Q: The target is bacterial methylglyoxal synthase, with this sequence: MIALIAHDKKKLDLALFVQKHADFFRLVPCVATYSTGQILRDKVGIQVEQVAHGPDGGDLIIGGRIAMGQVQAVIFFRDPLTAQPHEPDVSALLRVCDVHNIPLATNLGTAEAIVDWMKEQLGQE

The starting minibinder is: GLLEELRRAKTDEEKRDFFNELTLTAEDPELSDAAFDTYALYRYRIVGNPAFYEGSEEEREELIAKGEKKVKELLGQ

A model of the two together, with the target as the first chain:
């Protein structure tokens, strides 16, 4: 399962990235925070499990999935220039990725590397 | 209105931000989709990341012009 998260100003950048790799994202179970998942359904047309909005604890729900071993990678496009009201929840998500050694992309370049790596793993199976 | 806001957006970044907001706020799916496509072209030009450049600069300029024309038509001019 791949977790897909973006702050408001980054949601369309995430959608463009997922659209570029739509064939891959259709093969892998995806989970997203509510608004992010809605945009991915609407603009890209992939299946995605939507949890709560980020400010409503969606990041914590995804963090719980990571802790349970359900998540193999996280793509989280952050807005580094705007303070977030739920910054502690964001920090907790980042910490859980570190604790569980989960690949985390916070920008497009890292996200490309993760997807390329995962595509190669699928091709070897 | 929105047409005047678009006419006032001069830089690629201002255009990107206009189409970003329009994509997210438009209630008409056709307008939202046109705005999304146009946003992508400006975003792609701004970032300058080779992984997202496809086609020639001339082709991108033509697509941008088409995208803006489509959005302007849907906004009522």
């Amino acid at each position: 399962m791949i977790a897909l998260i973006a702050h408001d100003k980054k949601k369309l950048d995430l959608a463009l990235f997922v659209q570029k790799h739509a064939d891959f994202f259709r093969l892998v179970p995806c989970v997203a925070t509510y608004s992010t998942g809605q945009i991915l359904r609407d603009k890209v047309g992939i299946q995605v499990e939507q949890v709560a909005h980020g400010p409503d604890g969606g990041d914590l729900i995804i963090g719980g999935r990571i802790a349970m071993g359900q998540v193999q990678a996280v793509i989280f496009f952050r807005d580094p220039l705007t303070a977030q009201p739920h910054e502690p929840d964001v920090s907790a998500l980042l910490r859980v990725c570190d604790v569980h050694n989960i690949p985390l992309a916070t920008n497009l370049g890292t996200a490309e590397a993760i997807v390329d790596w995962m595509k190669e793993q699928l091709g070897q199976e | 209105g929105l047409l005047e806001e678009l006419r006032r957006a001069k830089t690629d970044e201002e255009k990107r931000d206009f189409f970003n907001e329009l994509t997210l706020t438009a209630e008409d799916p056709e307008l939202s989709d046109a705005a999304f496509d146009t946003y992508a072209l400006y975003r792609y030009r701004i970032v300058g990341n080779p992984a997202f450049y496809e086609g020639s600069e001339e082709e991108r300029e033509e697509l941008i012009a088409k995208g803006e024309k489509k959005v302007k038509e849907l906004l009522g001019q």

A: All structures and binding outcomes discussed here are predictions, not measurements.

Q: The first round is S to K at position 32, in the binder's third helix. What happens?

A: S32 hydrogen-bonds to the target's K43. With lysine the design ranks lower, so the start remains the reference, the best design so far and the basis for the next replacement. No reliable bound arrangement emerges, plausibly because the two lysines repel.

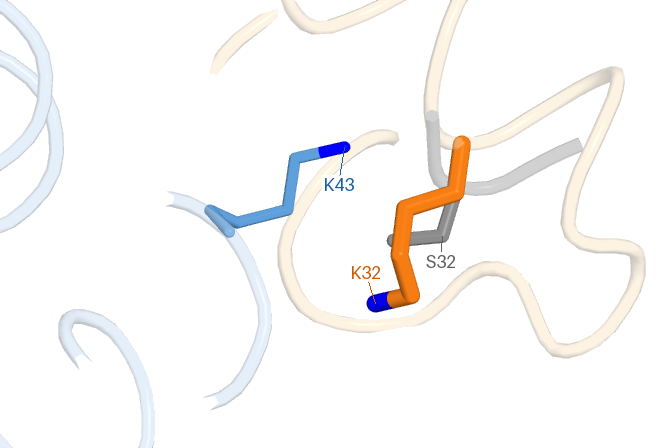
S to K at position 32 beside target K43, with the old side chain gray, the new one orange and target residues blue. The close-ups each come from a single predicted structure, whose polar contacts are dashed; only those that persist from model to model count as bonds in the text.

Q: What about A to P at position 40, in the same helix?

A: A40 rests against the target's L16. Proline is expected to help and enters the reference. It keeps that contact, while binder L24 gains contacts with target D8 and K11. Proline usually disrupts helices, but here its constrained backbone may adjust how the binder sits.

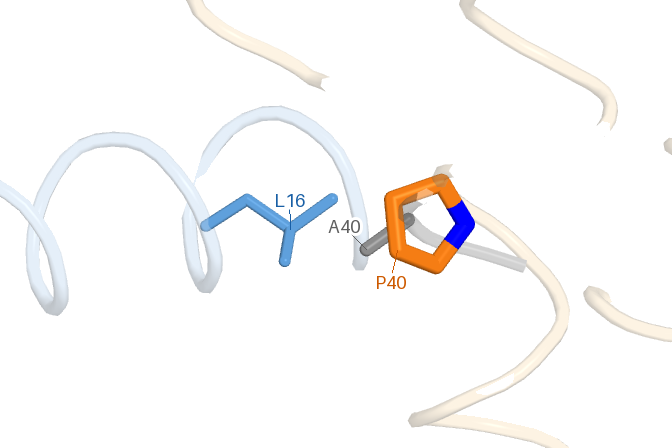
A to P at position 40, with target L16.

Q: And R to K at position 7, in the first helix?

A: R7 makes no consistent contact with the target. Computed binding is essentially unchanged, and arginine stays. Lysine makes none either, as might be expected of a similar residue away from the interface.

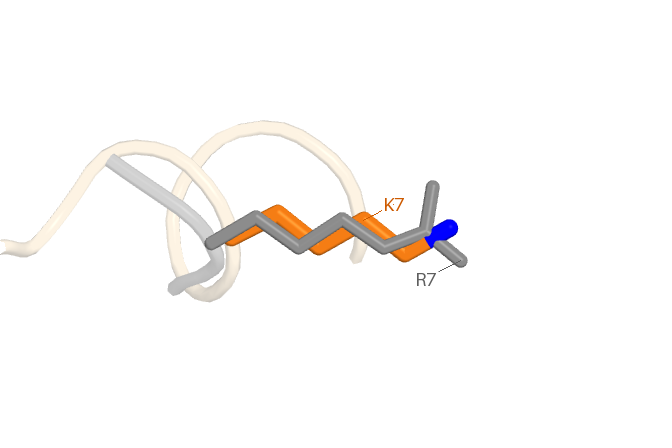
R to K at position 7, with no target residue near enough to show.

Q: How does P to M at position 40 fare?

A: P40 lies against target L16. Methionine ranks far worse, so proline is kept. The binder has no convincing placement, suggesting that a long, flexible side chain fits poorly here.

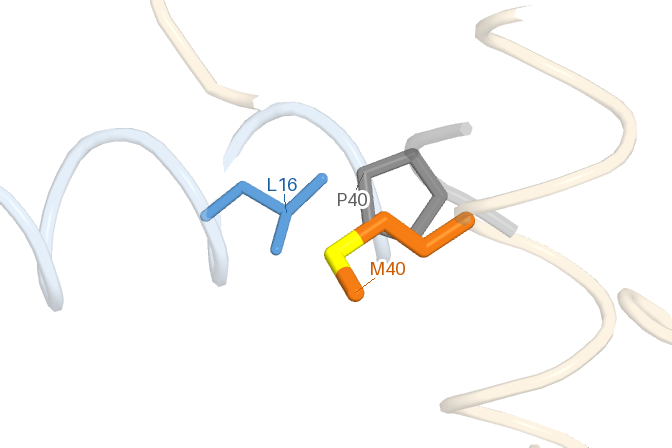
P to M at position 40, with target L16.

Q: What does F to L at position 36 do?

A: F36, in the third helix, touches target L12, A15, L16 and K43. Computed binding goes down, and the reference stands. Leucine keeps L12 and K43 but loses A15 and L16, apparently covering less of this largely nonpolar patch than the ring does.

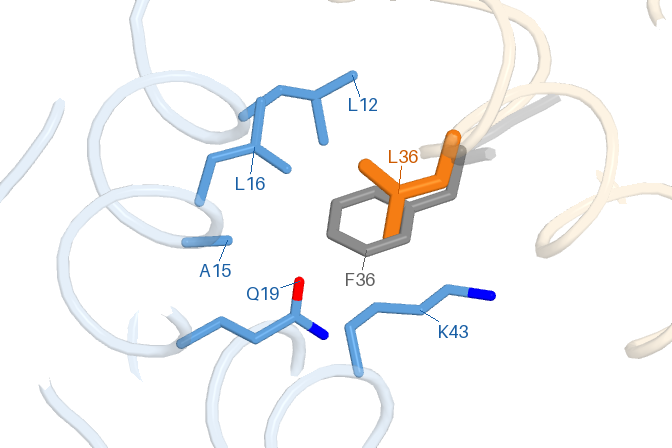
F to L at position 36, with target L12, A15, L16, Q19 and K43.

Q: What about T to I at position 23, in the second helix?

A: T23 sits against target L12. Isoleucine is expected to hurt badly and is dropped. The predicted complex becomes uncertain. Both residues branch near the backbone, so extra bulk or the lost hydroxyl may be responsible.

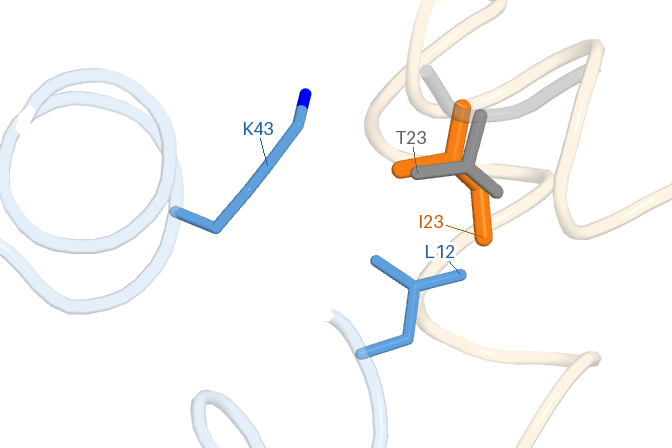
T to I at position 23, with target L12 and K43.

Q: And next door, L to A at position 24?

A: L24 contacts target D8, K11 and I39. Alanine ranks lower, leaving leucine in place. None of those contacts persists, probably because a methyl group cannot reach far enough.

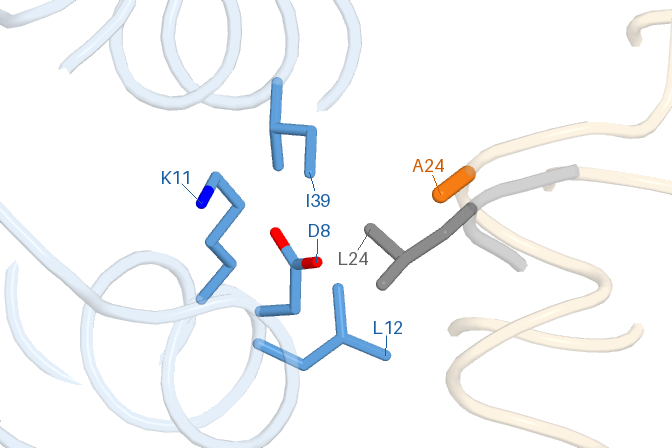
L to A at position 24, with target D8, K11, L12 and I39.

Q: How about L to Q at position 24?

A: Against leucine, with those same contacts, glutamine ranks about level, so the reference keeps L24. Glutamine still touches target K11 and I39 and hydrogen-bonds to the backbone of D8. Reach seems to matter more here than being strictly nonpolar.

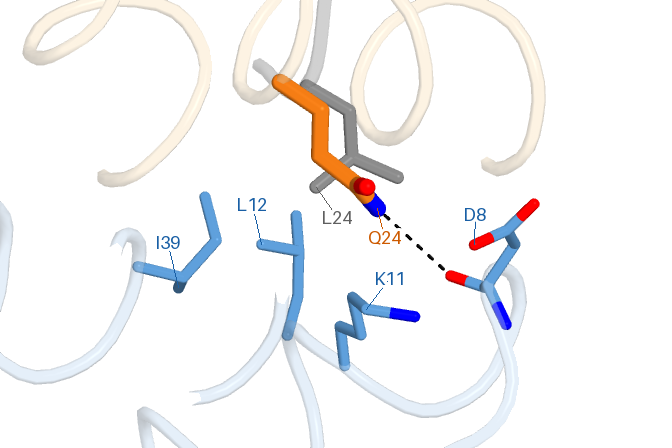
L to Q at position 24, with target D8, K11, L12 and I39.

Q: What comes of F to V at position 36?

A: The ring spans target L12, A15, L16 and K43. Computed binding goes down sharply, and F36 stays. The variant finds no dependable docking arrangement. Valine is shorter than leucine and less suited to helices, either of which could explain its greater cost.

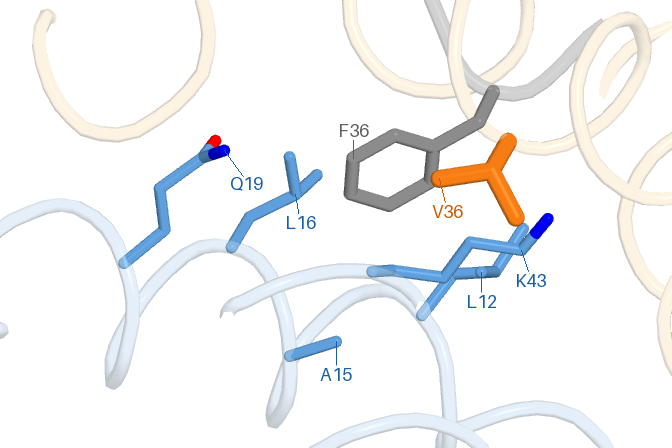
F to V at position 36, with target L12, A15, L16, Q19 and K43.

Q: What about F to I at position 52, in a binder loop?

A: F52 leans on target D13, L16 and L108. The replacement ranks worse and is set aside. Isoleucine holds no lasting contact, which suggests that the ring's breadth and reach matter.

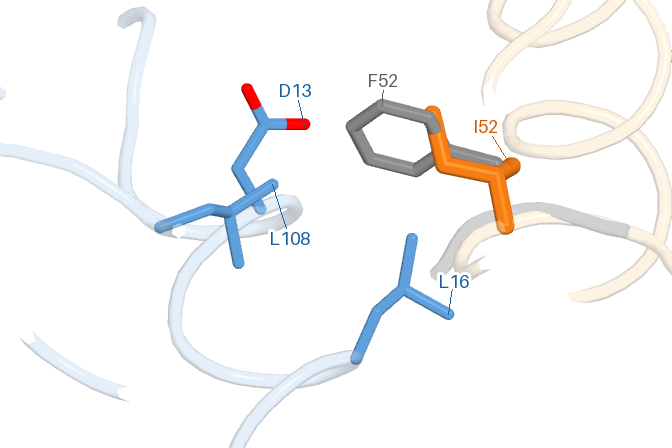
F to I at position 52, with target D13, L16 and L108.

Q: And T to S at position 23?

A: T23 touches target L12. Serine is expected to hurt, so threonine remains. The binder's placement is unclear, but serine lacks the methyl group that may meet L12. Taken with isoleucine, this suggests a close fit to threonine.

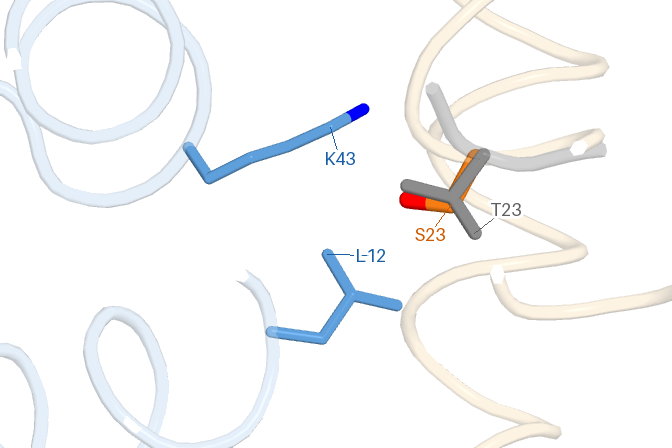
T to S at position 23, with target L12 and K43.

Q: What happens with Y to F at position 44, in the third helix?

A: Y44 has no regular contact with the target. Phenylalanine ranks higher and is carried forward. It lacks tyrosine's hydroxyl and has no regular contact either, so the contacts leave this gain unexplained.

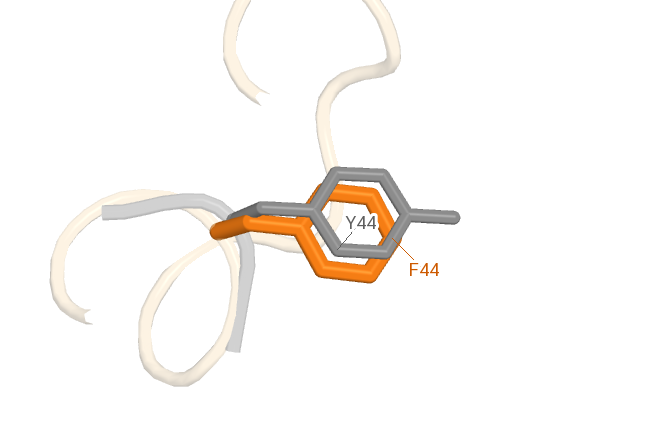
Y to F at position 44, with no target residue near enough to show.

Q: How does F to A at position 36 compare?

A: F36 covers target L12, A15, L16 and K43. Alanine ranks far lower and is discarded. No well-defined complex is predicted, presumably because removing the ring leaves a gap in the interface.

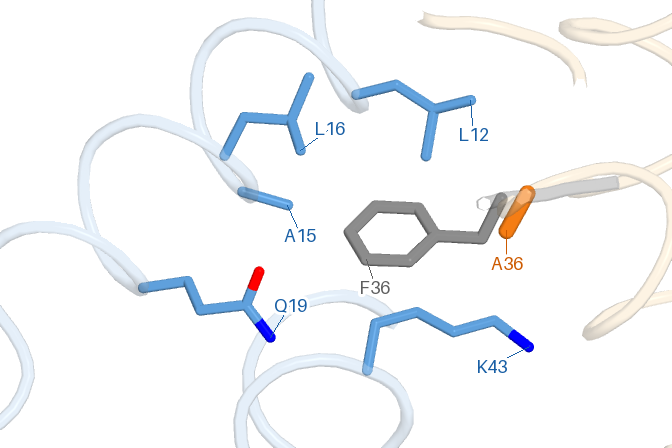
F to A at position 36, with target L12, A15, L16, Q19 and K43.

Q: What about Y to Q at position 39, also in the third helix?

A: Y39 presses against target L12 and L16 and hydrogen-bonds to D13. Computed binding goes down steeply, so tyrosine stays. The variant cannot be placed with confidence. Glutamine can form hydrogen bonds but probably cannot replace the ring against the leucines.

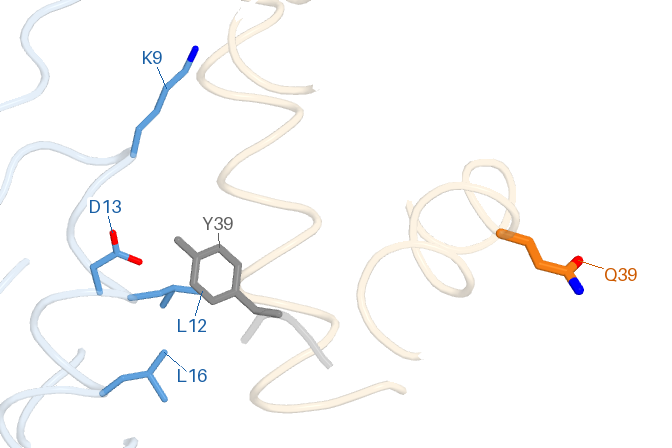
Y to Q at position 39, overlaid on the reference's pose, with target K9, L12, D13 and L16.

Q: And Y to H at position 39?

A: The starting point is again tyrosine, touching target L12, L16 and D13. Histidine ranks much worse, and the reference is unchanged. The bound arrangement is again uncertain. A smaller, more polar ring may be unable to cover the leucines while reaching D13.

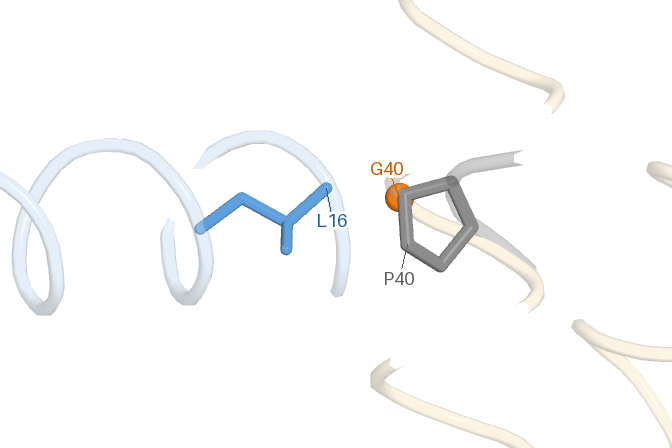
P to G at position 40, with target L16.

Q: That skips a round. Between the two replacements of Y39 comes P to G at position 40. How does it fare?

A: P40 contacts target L16. Glycine ranks lower, so proline stays, and histidine at position 39 faces the same reference. Glycine only grazes L16. Binder A51 gains a backbone hydrogen bond to target K20, but binder N20 loses its bond to the backbone of target D8, and binder L24 and F52 lose target K11 and D13, respectively. A more flexible helix may let the binder shift.

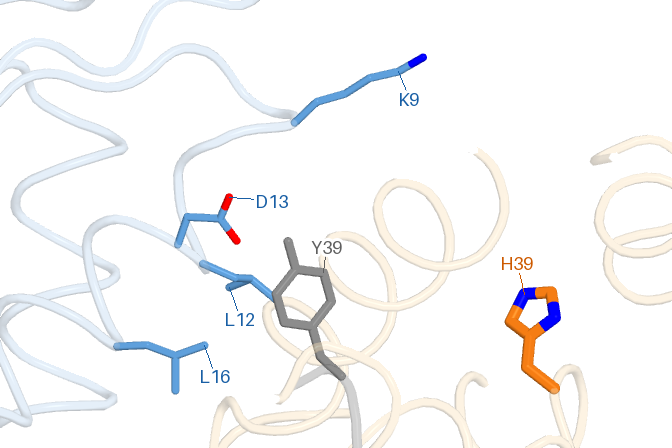
Y to H at position 39, overlaid on the reference's pose, with target K9, L12, D13 and L16.

Q: What does R to Q at position 43 do?

A: R43, in the third helix, lies against target D13 and forms a salt bridge with it, but is also near the target's positively charged K10. Computed binding goes up, and Q43 joins the reference. It hydrogen-bonds to D13, while binder N49 gains contact with target L108. A neutral side chain likely keeps a polar link while relieving repulsion.

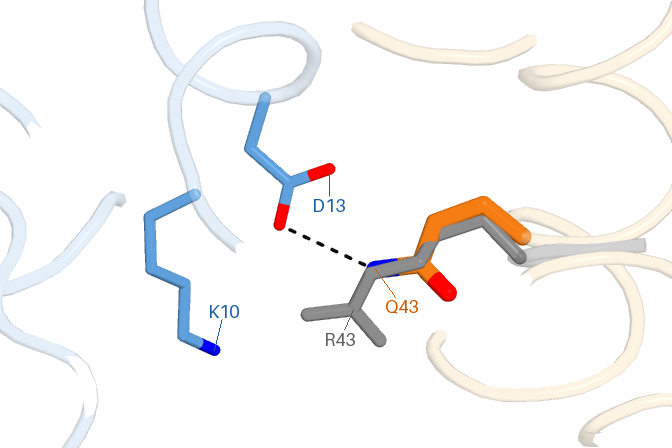
R to Q at position 43, with target K10 and D13.

Q: And A to V at position 51, in the loop?

A: A51 only brushes target L16, F17 and K20. Valine ranks better and is kept. It settles against target L16, F17 and L108, its added methyl groups probably filling nonpolar space that alanine leaves open.

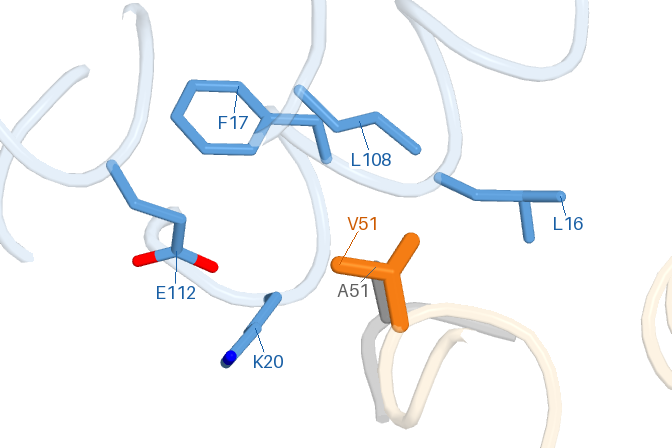
A to V at position 51, with target L16, F17, K20, L108 and E112.

Q: Which design ranks best overall?

A: The one carrying P40, Q43, F44 and V51 ranks far higher than the start and has a confidently predicted interface. Its sequence is: GLLEELRRAKTDEEKRDFFNELTLTAEDPELSDAAFDTYPLYQFRIVGNPVFYEGSEEEREELIAKGEKKVKELLGQ

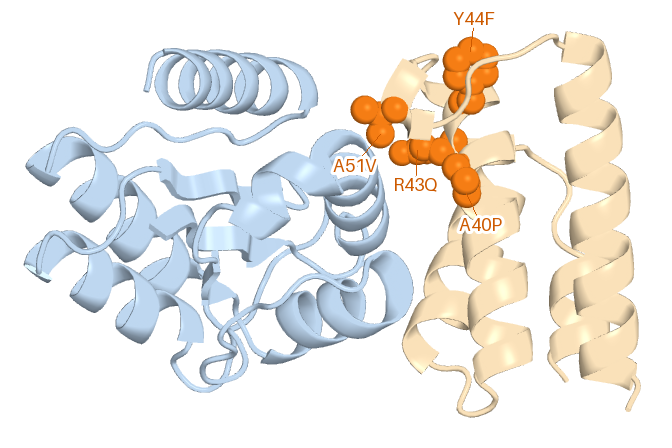
The final complex, with the target pale blue, the binder pale orange and side chains that differ from the start as orange spheres.

Q: What does this target want from a binder?

A: The predictions favor broad coverage of the target's nonpolar L12, A15, L16, F17 and L108, using the binder's aromatic F36, Y39 and F52 together with valine at 51. They prefer compact, rigid proline at 40, threonine at 23, and the reach of leucine or glutamine at 24. F44 is favored without an evident interface role.

The modelled polar links join binder N20 to the backbone of target D8, binder S32 and D33 to target K43, and binder Y39 and Q43 to target D13. The predictions argue against shrinking the interface rings, shortening L24, changing the size of T23 or P40, or putting positive charge beside the target's K10 or K43.